Editing a minibinder against ribosomal protein S25e

The target is the 30S ribosomal protein S25e from Thermoprotei, or possibly one domain of it. Its sequence is: MVRNKPGKKESSGASRVSIASQIDLTLELIKRFERDLKRGAFNILTPYTLAQAYNIRISVAKKLLREAANRKLLVLYSGGRTPIYIKA

The starting design is a three-helix minibinder of 67 residues: SFTLDDAIRILRDLASSGSKDAALMRKPVVRAKAAIDAGGGSPDRQEEAAELLHNARTIIDYIEKNQ

Computed backbone of the complex, before any changes:
Amino acid sequence: MVRNKPGKKESSGASRVSIASQIDLTLELIKRFERDLKRGAFNILTPYTLAQAYNIRISVAKKLLREAANRKLLVLYSGGRTPIYIKA
Amino acid sequence: SFTLDDAIRILRDLASSGSKDAALMRKPVVRAKAAIDAGGGSPDRQEEAAELLHNARTIIDYIEKNQ
């Protein structure tokens, strides 16, 4: 029997946020994103970047980016349906 | 063999990856543009592809200016 998984038992990305966060913007998701930003987890951000990282809907990812920009954590670099954000 | 759907998939991947290497992105972007220019797919798919192409080019330009 393997005593310890040999560093291979990872949580899937989908299990890192609640189901409520997957379908709508929550304070839990915002706080998680703030922590990840502080840790340097992201560079150039689009809604696809966040949808992949947190397994959330594109609409939720867009709301999260807008909220982070409102909180001065991000700056809109390029607008449009697929906006690009960078760290403030 | 390289379709509009292939182009969209590649462009979405570039948008999600946060790549820091513009040189690695250029060839996929050129290939995606060629598939877009060849036509095909619905108007909605063409519009999505065009938006994603613009997004990928903007990301490349940002990386190059900030390297």

Every structure and outcome described here is a model's prediction, plausible but unverified by experiment.

The starting design meets the target with helices 1 and 3. On helix 1, Arg12, Ala15 and Ser16 gather around the target's Tyr48. The backbone of Ala15 hydrogen-bonds to the target's Thr46 and Thr49, and Ser16 to its Gln52.

Helix 3 begins its contacts at a loop of the target, where the binder's Glu47 forms a salt bridge with Arg81, Glu51 hydrogen-bonds to Arg81 and Thr82, and Asn55 bonds to the backbone of Thr82. The binder's Leu52 rests against the target's Tyr48. Farther along, its Thr58, Ile59, Tyr62 and Ile63 cover a largely hydrophobic patch made of the target's Ile44, Tyr77, Ile84 and Ile86. Each trial makes one edit to the working design, the best version up to that point.

Trial 1. The edit is isoleucine in place of Thr58, a helix 3 residue lying against the target's Tyr77 and Ile84. Provided isoleucine is present, the binder's hold on the target is predicted to tighten. Ile58 keeps both neighbours and also reaches the target's Ser78, while the binder's Asn55 loses some contact with Thr82. Both side chains branch at the beta carbon, but isoleucine is longer and has no hydroxyl, which probably suits this hydrophobic strand surface. The edit joins the working design.

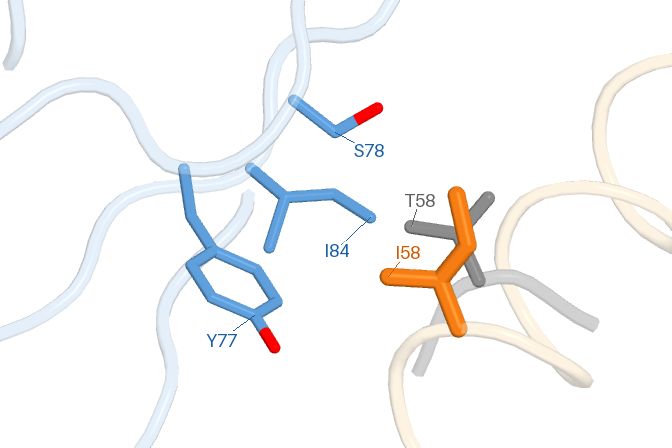
Isoleucine in place of Thr58 beside Tyr77, Ser78 and Ile84, with the old side chain gray, the new one orange and the target's residues blue. Each close-up shows one of several predicted models, with close polar atoms joined by dashes; the discussion ignores those that don't recur across predictions.

Trial 2. Valine goes in place of Pro28, which sits in helix 2 and has no lasting contact with the target. Probably, going by the model, valine leaves the binder binding far less tightly. The variant cannot be placed reliably on the target, so contacts offer no explanation. Proline restricts the backbone and often bends a helix, so it may give helix 2 a shape the binder depends on. Pro28 stays.

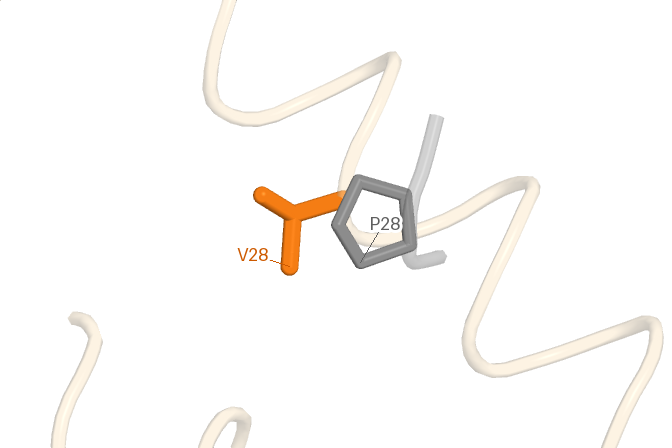
Valine in place of Pro28, with no target residue near enough to draw.

Trial 3. The edit is valine in place of Ile58, which touches the target's Tyr77, Ser78 and Ile84. Against the working design, valine is predicted to make a poorer binder. Val58 still meets Tyr77 and Ile84 but falls short of Ser78. Valine is about the size of the original threonine, so removing the hydroxyl seems not to be enough, and isoleucine's extra carbon probably helps fill the space. Ile58 stays.

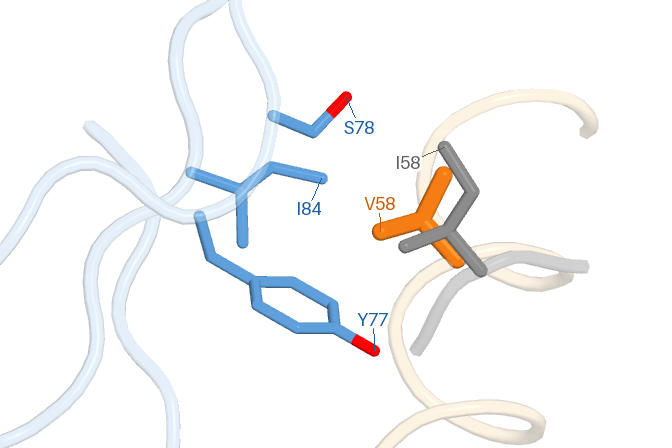
Valine in place of Ile58, with the target's Tyr77, Ser78 and Ile84.

Trial 4. Methionine goes in place of Ser16, the helix 1 residue that touches the target's Tyr48 and Gln52 and hydrogen-bonds to the latter. With methionine present, the binder's hold is expected to loosen. Met16 touches the same residues, but the hydrogen bond is gone. A larger, greasier side chain apparently does not repay the loss of a polar partner for the glutamine's amide. Ser16 stays.

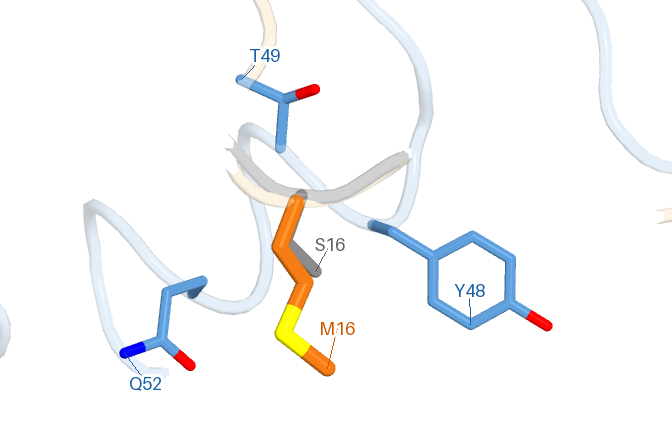
Methionine in place of Ser16, with the target's Tyr48, Thr49 and Gln52.

Trial 5. The edit is tyrosine in place of Arg12, which lies against the target's Tyr48 from helix 1. Tyrosine probably leaves the binder binding less tightly, as modelled. Tyr12 still touches Tyr48. On helix 3, Glu51 loses its bond to the backbone of the target's Arg81, and Asn55 exchanges its bond to the backbone of Thr82 for other contact with that residue. A flexible, positively charged arginine may lie along the aromatic face more comfortably than a rigid ring does. Arg12 stays.

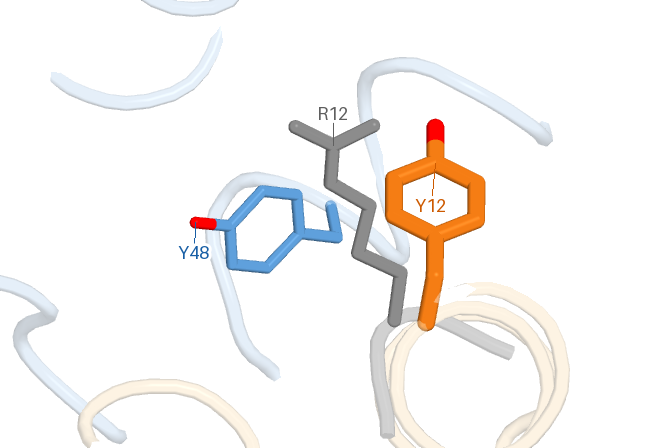
Tyrosine in place of Arg12, with the target's Tyr48.

Trial 6. Leucine goes in place of Ile59, a helix 3 residue that now leans on the target's Ile44. Compared with the working design, this is predicted to be a much poorer binder. Yet Leu59 touches the target's Thr46 and Ile84 as well as Ile44, and the binder's Asn55 regains contact with Thr82. The contacts therefore do not explain the loss. Leucine has isoleucine's size but branches farther from the backbone, so the trouble may be shape. Ile59 stays.

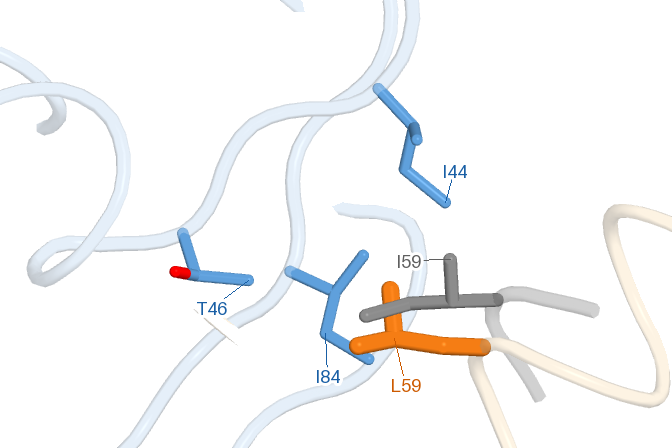
Leucine in place of Ile59, with the target's Ile44, Thr46 and Ile84.

Trial 7. The edit is valine in place of Glu51, which reaches from helix 3 to hydrogen-bond with the backbone of the target's Arg81 and Thr82, and with the Thr82 side chain. Provided valine is present, the predicted hold loosens. Val51 only grazes those residues. Backbone NH groups in a loop are good partners for a carboxylate, and a short hydrocarbon cannot accept their hydrogen bonds, which likely accounts for the loss. Glu51 stays.

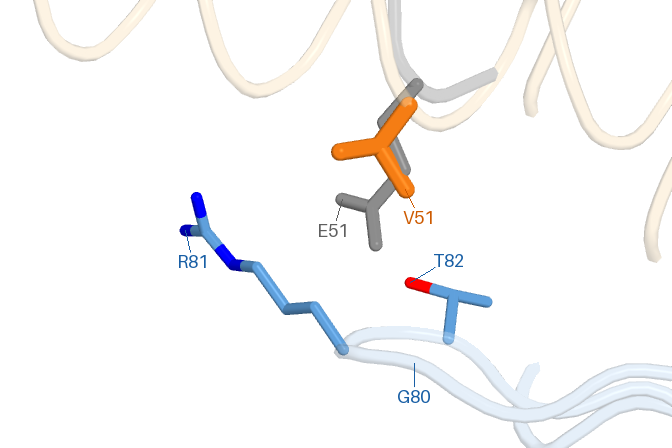
Valine in place of Glu51, with the target's Gly80, Arg81 and Thr82.

Trial 8. Valine goes in place of Ile59, the neighbour of the target's Ile44. Probably, the prediction says, this leaves the binder binding less tightly. Val59 still touches Ile44, and the binder's Asn55 gains a hydrogen bond to Thr82. Valine keeps the beta branch but is a carbon short, whereas leucine keeps the size and moves the branch. Together they suggest that the position needs both features of isoleucine. Ile59 stays.

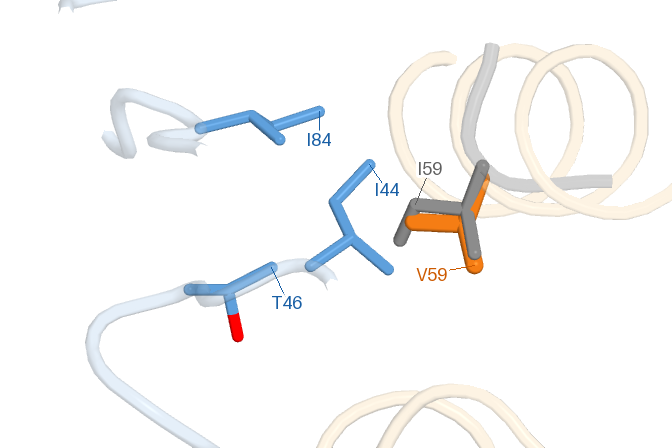
Valine in place of Ile59, with the target's Ile44, Thr46 and Ile84.

Trial 9. The edit is arginine in place of His54, a helix 3 residue that just brushes the target's Ser78. Against the working design, arginine is predicted to make a better binder. Arg54 has no persistent contact with the target, so the contacts do not account for the gain. Arginine favors helices more than histidine does and is at ease in water, so it may steady the helix that carries much of the interface. The edit is carried forward.

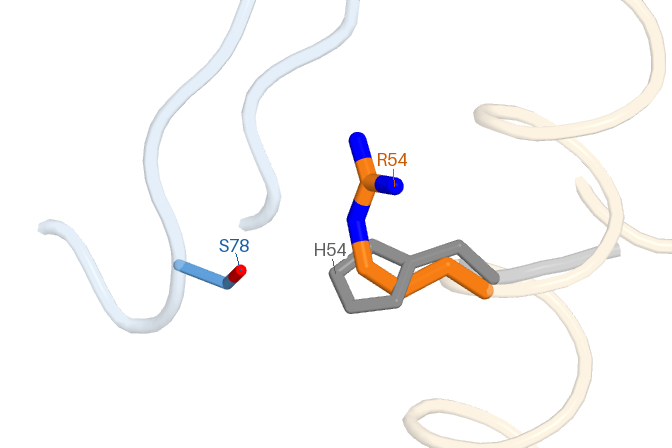
Arginine in place of His54, with the target's Ser78.

Trial 10. Valine again goes in place of Pro28, now in a design containing Arg54, where the proline still has no regular partner on the target. With valine present, the binder's hold is expected to loosen greatly. Once more the model finds no dependable placement. The repeat supports the idea that a residue can matter through backbone shape without being a steady contact. Pro28 stays.

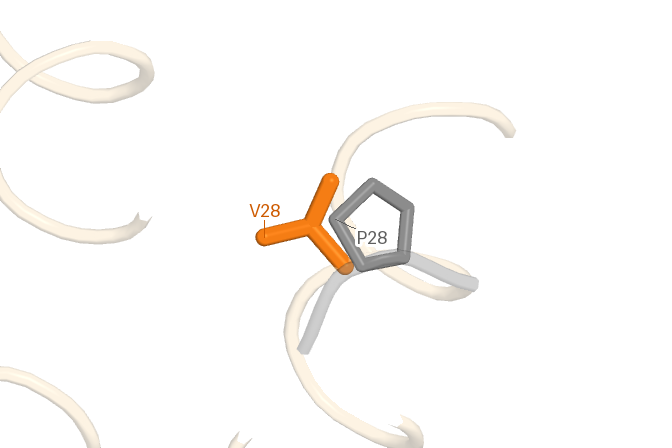
Valine in place of Pro28, with the variant laid onto the earlier design's pose and no target residue near enough to draw.

Trial 11. The edit is histidine in place of Arg12, which rests on the target's Tyr48. In the model, histidine probably leaves the binder binding less tightly. His12 keeps the contact with Tyr48, so no lost partner explains the result. Both rings tried here fall short of arginine, which hints that its reach or positive charge is useful beside the tyrosine. Arg12 stays.

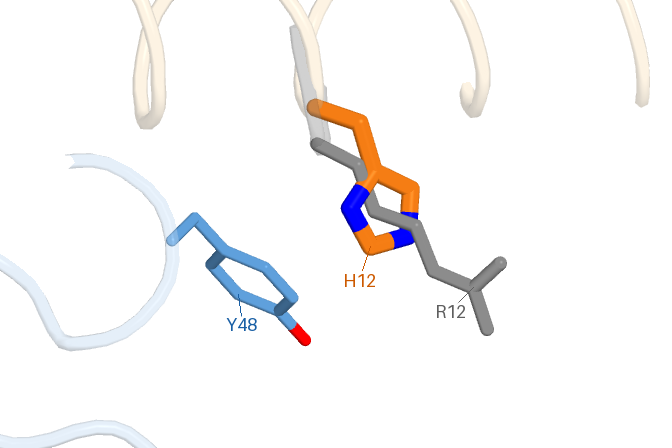
Histidine in place of Arg12, with the target's Tyr48.

Trial 12. Methionine goes in place of Glu51, which lies along the target's Arg81 and hydrogen-bonds to the backbone there and at Thr82. Set against the working design, the variant is predicted to be a far poorer binder. Met51 touches both residues but bonds to neither, while the binder's Ile58 recovers a lapsed contact with Ser78. Methionine has the reach that valine lacks and still loses, so the carboxylate is probably what this loop needs. Glu51 stays.

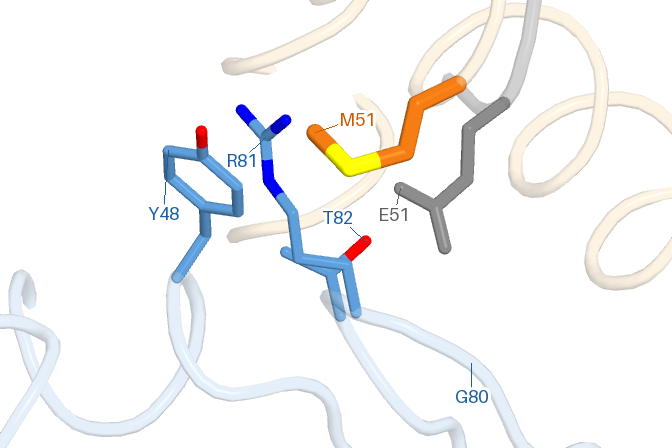
Methionine in place of Glu51, with the target's Tyr48, Gly80, Arg81 and Thr82.

Trial 13. The edit is lysine in place of Arg31, a helix 2 residue with no sustained target contact. Provided lysine is present, the hold is predicted to tighten. Lys31 only skims the target's Gln52, but the whole binder shifts. On helix 1, Arg12 and Ala15 leave the target's Tyr48, and Ala15 loses its bond to Thr46. On helix 2, Asp21 now hydrogen-bonds to the backbone and side chain of the target's Asn43. The gain probably comes from this new seating, though why so conservative an edit prompts it is unclear. Lys31 enters the working design.

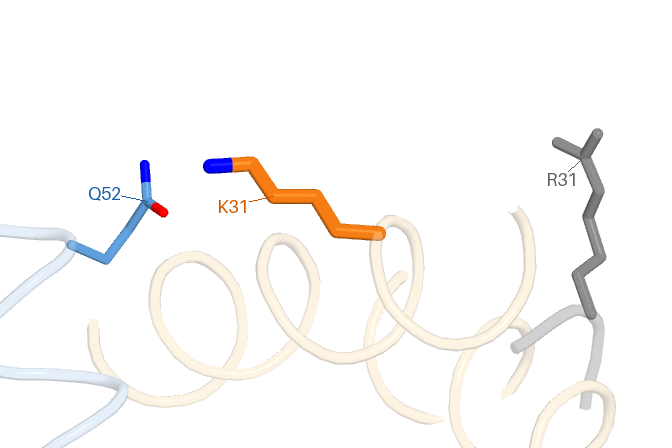
Lysine in place of Arg31 near the target's Gln52, with the old binder laid onto the new pose.

Trial 14. Valine goes in place of Leu52, which presses on the target's Tyr48 from helix 3. By the model's estimate, valine probably leaves the binder binding far less tightly. No trustworthy arrangement emerges, so there are no new contacts to read. Valine is shorter than leucine and less suited to a helix, so it may leave a gap beside the tyrosine or unsettle the binder's own packing. Leu52 stays.

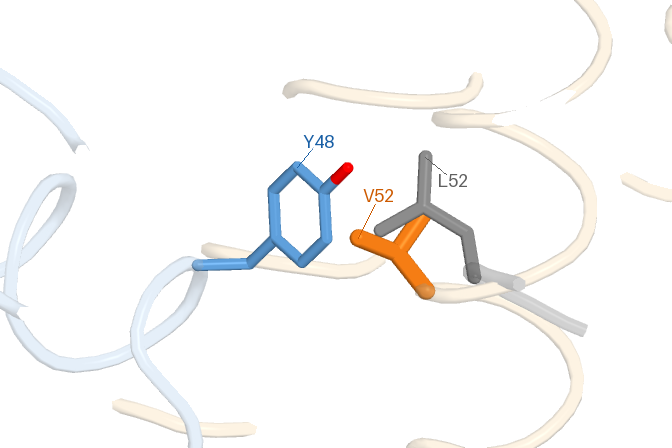
Valine in place of Leu52 near the target's Tyr48, with the variant laid onto the earlier design's pose.

Trial 15. The edit is methionine in place of the binder's Glu48, a helix 3 residue that touches the target's Tyr48. Against the working design, predicted binding is about unchanged. Met48 keeps that contact and reaches the target's Arg81 and Thr82. The binder's Asp44 gains a salt bridge to Arg81 and Glu51 gains bonds to the loop's backbone, but Asn55 loses its hydrogen bond and packing with the target's Thr46. Gains and losses may roughly cancel. Glu48 stays.

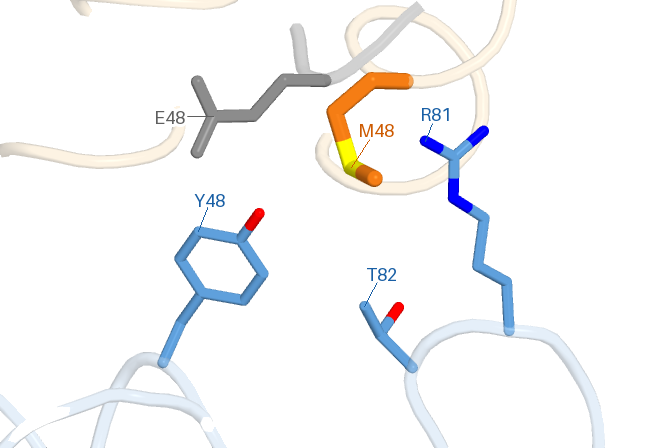
Methionine in place of Glu48, with the target's Tyr48, Arg81 and Thr82.

Trial 16. Asparagine goes in place of Lys31, which makes only glancing contact with the target's Gln52. With asparagine present, the binder's hold is expected to remain much the same. Asn31 has no consistent target contact. Since a short, neutral residue does about as well, the benefit in trial 13 may owe more to removing arginine than to anything lysine supplies. Lys31 stays.

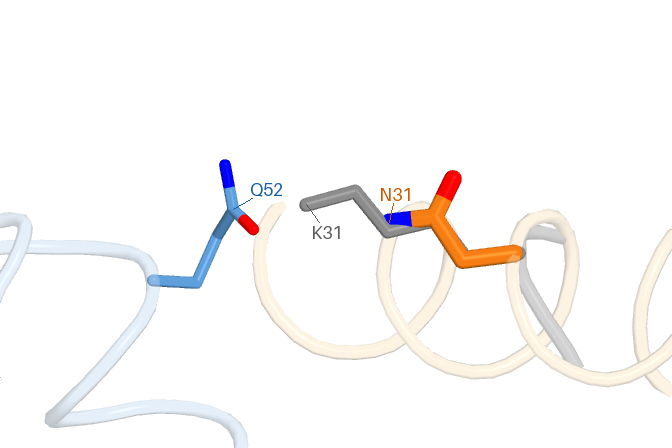
Asparagine in place of Lys31, with the target's Gln52.

Trial 17. The edit is phenylalanine in place of Leu24, a helix 2 residue now nestled against the target's Phe42, Thr49 and Ala53. Phenylalanine probably leaves the modelled binder binding less tightly. Phe24 has no stable contact, and the binder shifts: Asp21 leaves the target's Asn43, while Arg12 and Ala15 regain the contacts they lost in trial 13. The ring is likely too bulky for leucine's niche, pushing the binder back toward its earlier seating. Leu24 stays.

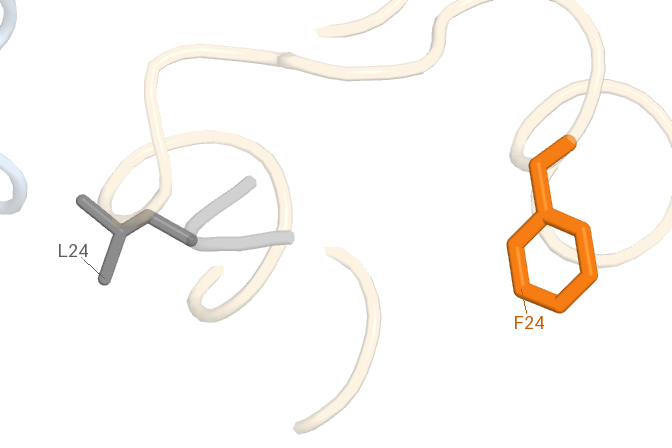
Phenylalanine in place of Leu24, with the old binder laid onto the new pose and no target residue near enough to draw.

The best design overall comes from trial 13 and carries isoleucine in place of Thr58, arginine in place of His54 and lysine in place of Arg31. It is predicted to bind far better than the starting design, through a confidently modelled interface on helices 2 and 3. Its sequence is: SFTLDDAIRILRDLASSGSKDAALMRKPVVKAKAAIDAGGGSPDRQEEAAELLRNARIIIDYIEKNQ

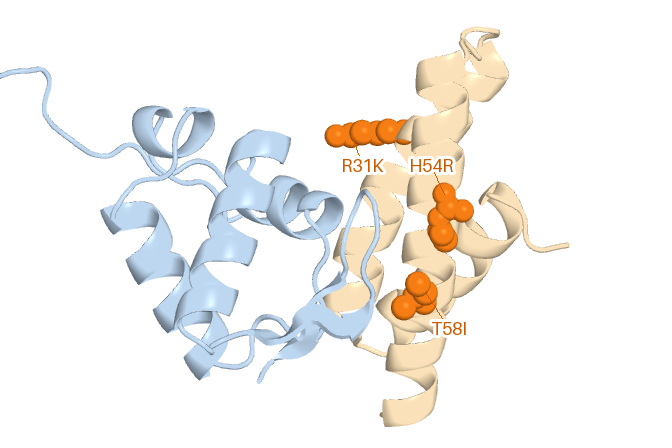
The final complex, with the target pale blue, the binder pale orange and the side chains that differ from the start as orange spheres.

The predictions favor closely fitted hydrophobic side chains over the target's Ile44, Tyr77, Ile84 and Ile86, namely isoleucine at binder positions 58 and 59. Tyr62 completes that cover, though it goes untested. At the target's Arg81 and Thr82, they favor a hydrogen-bonding glutamate at position 51, flanked in the model by the untested Glu47 and Asn55.

The target's Tyr48 is met by the binder's Leu52, Pro28 and Glu48, and of these only Glu48 tolerates the replacement tried. The favored seating also puts Leu24 against the target's Phe42, Thr49 and Ala53, and Asp21 at its Asn43. At the margins, the predictions prefer arginine to histidine at position 54, and lysine or asparagine to arginine at 31.

They argue against valine at 28, 52, 58 or 59, leucine at 59, a hydrophobic residue at 51 and a bulky ring at 24. While helix 1 is engaged, they also disfavor rings at 12 and methionine at 16. Throughout, predicted binding seems to depend more on fitting shapes and well-placed hydrogen bonds than on touching more of the target.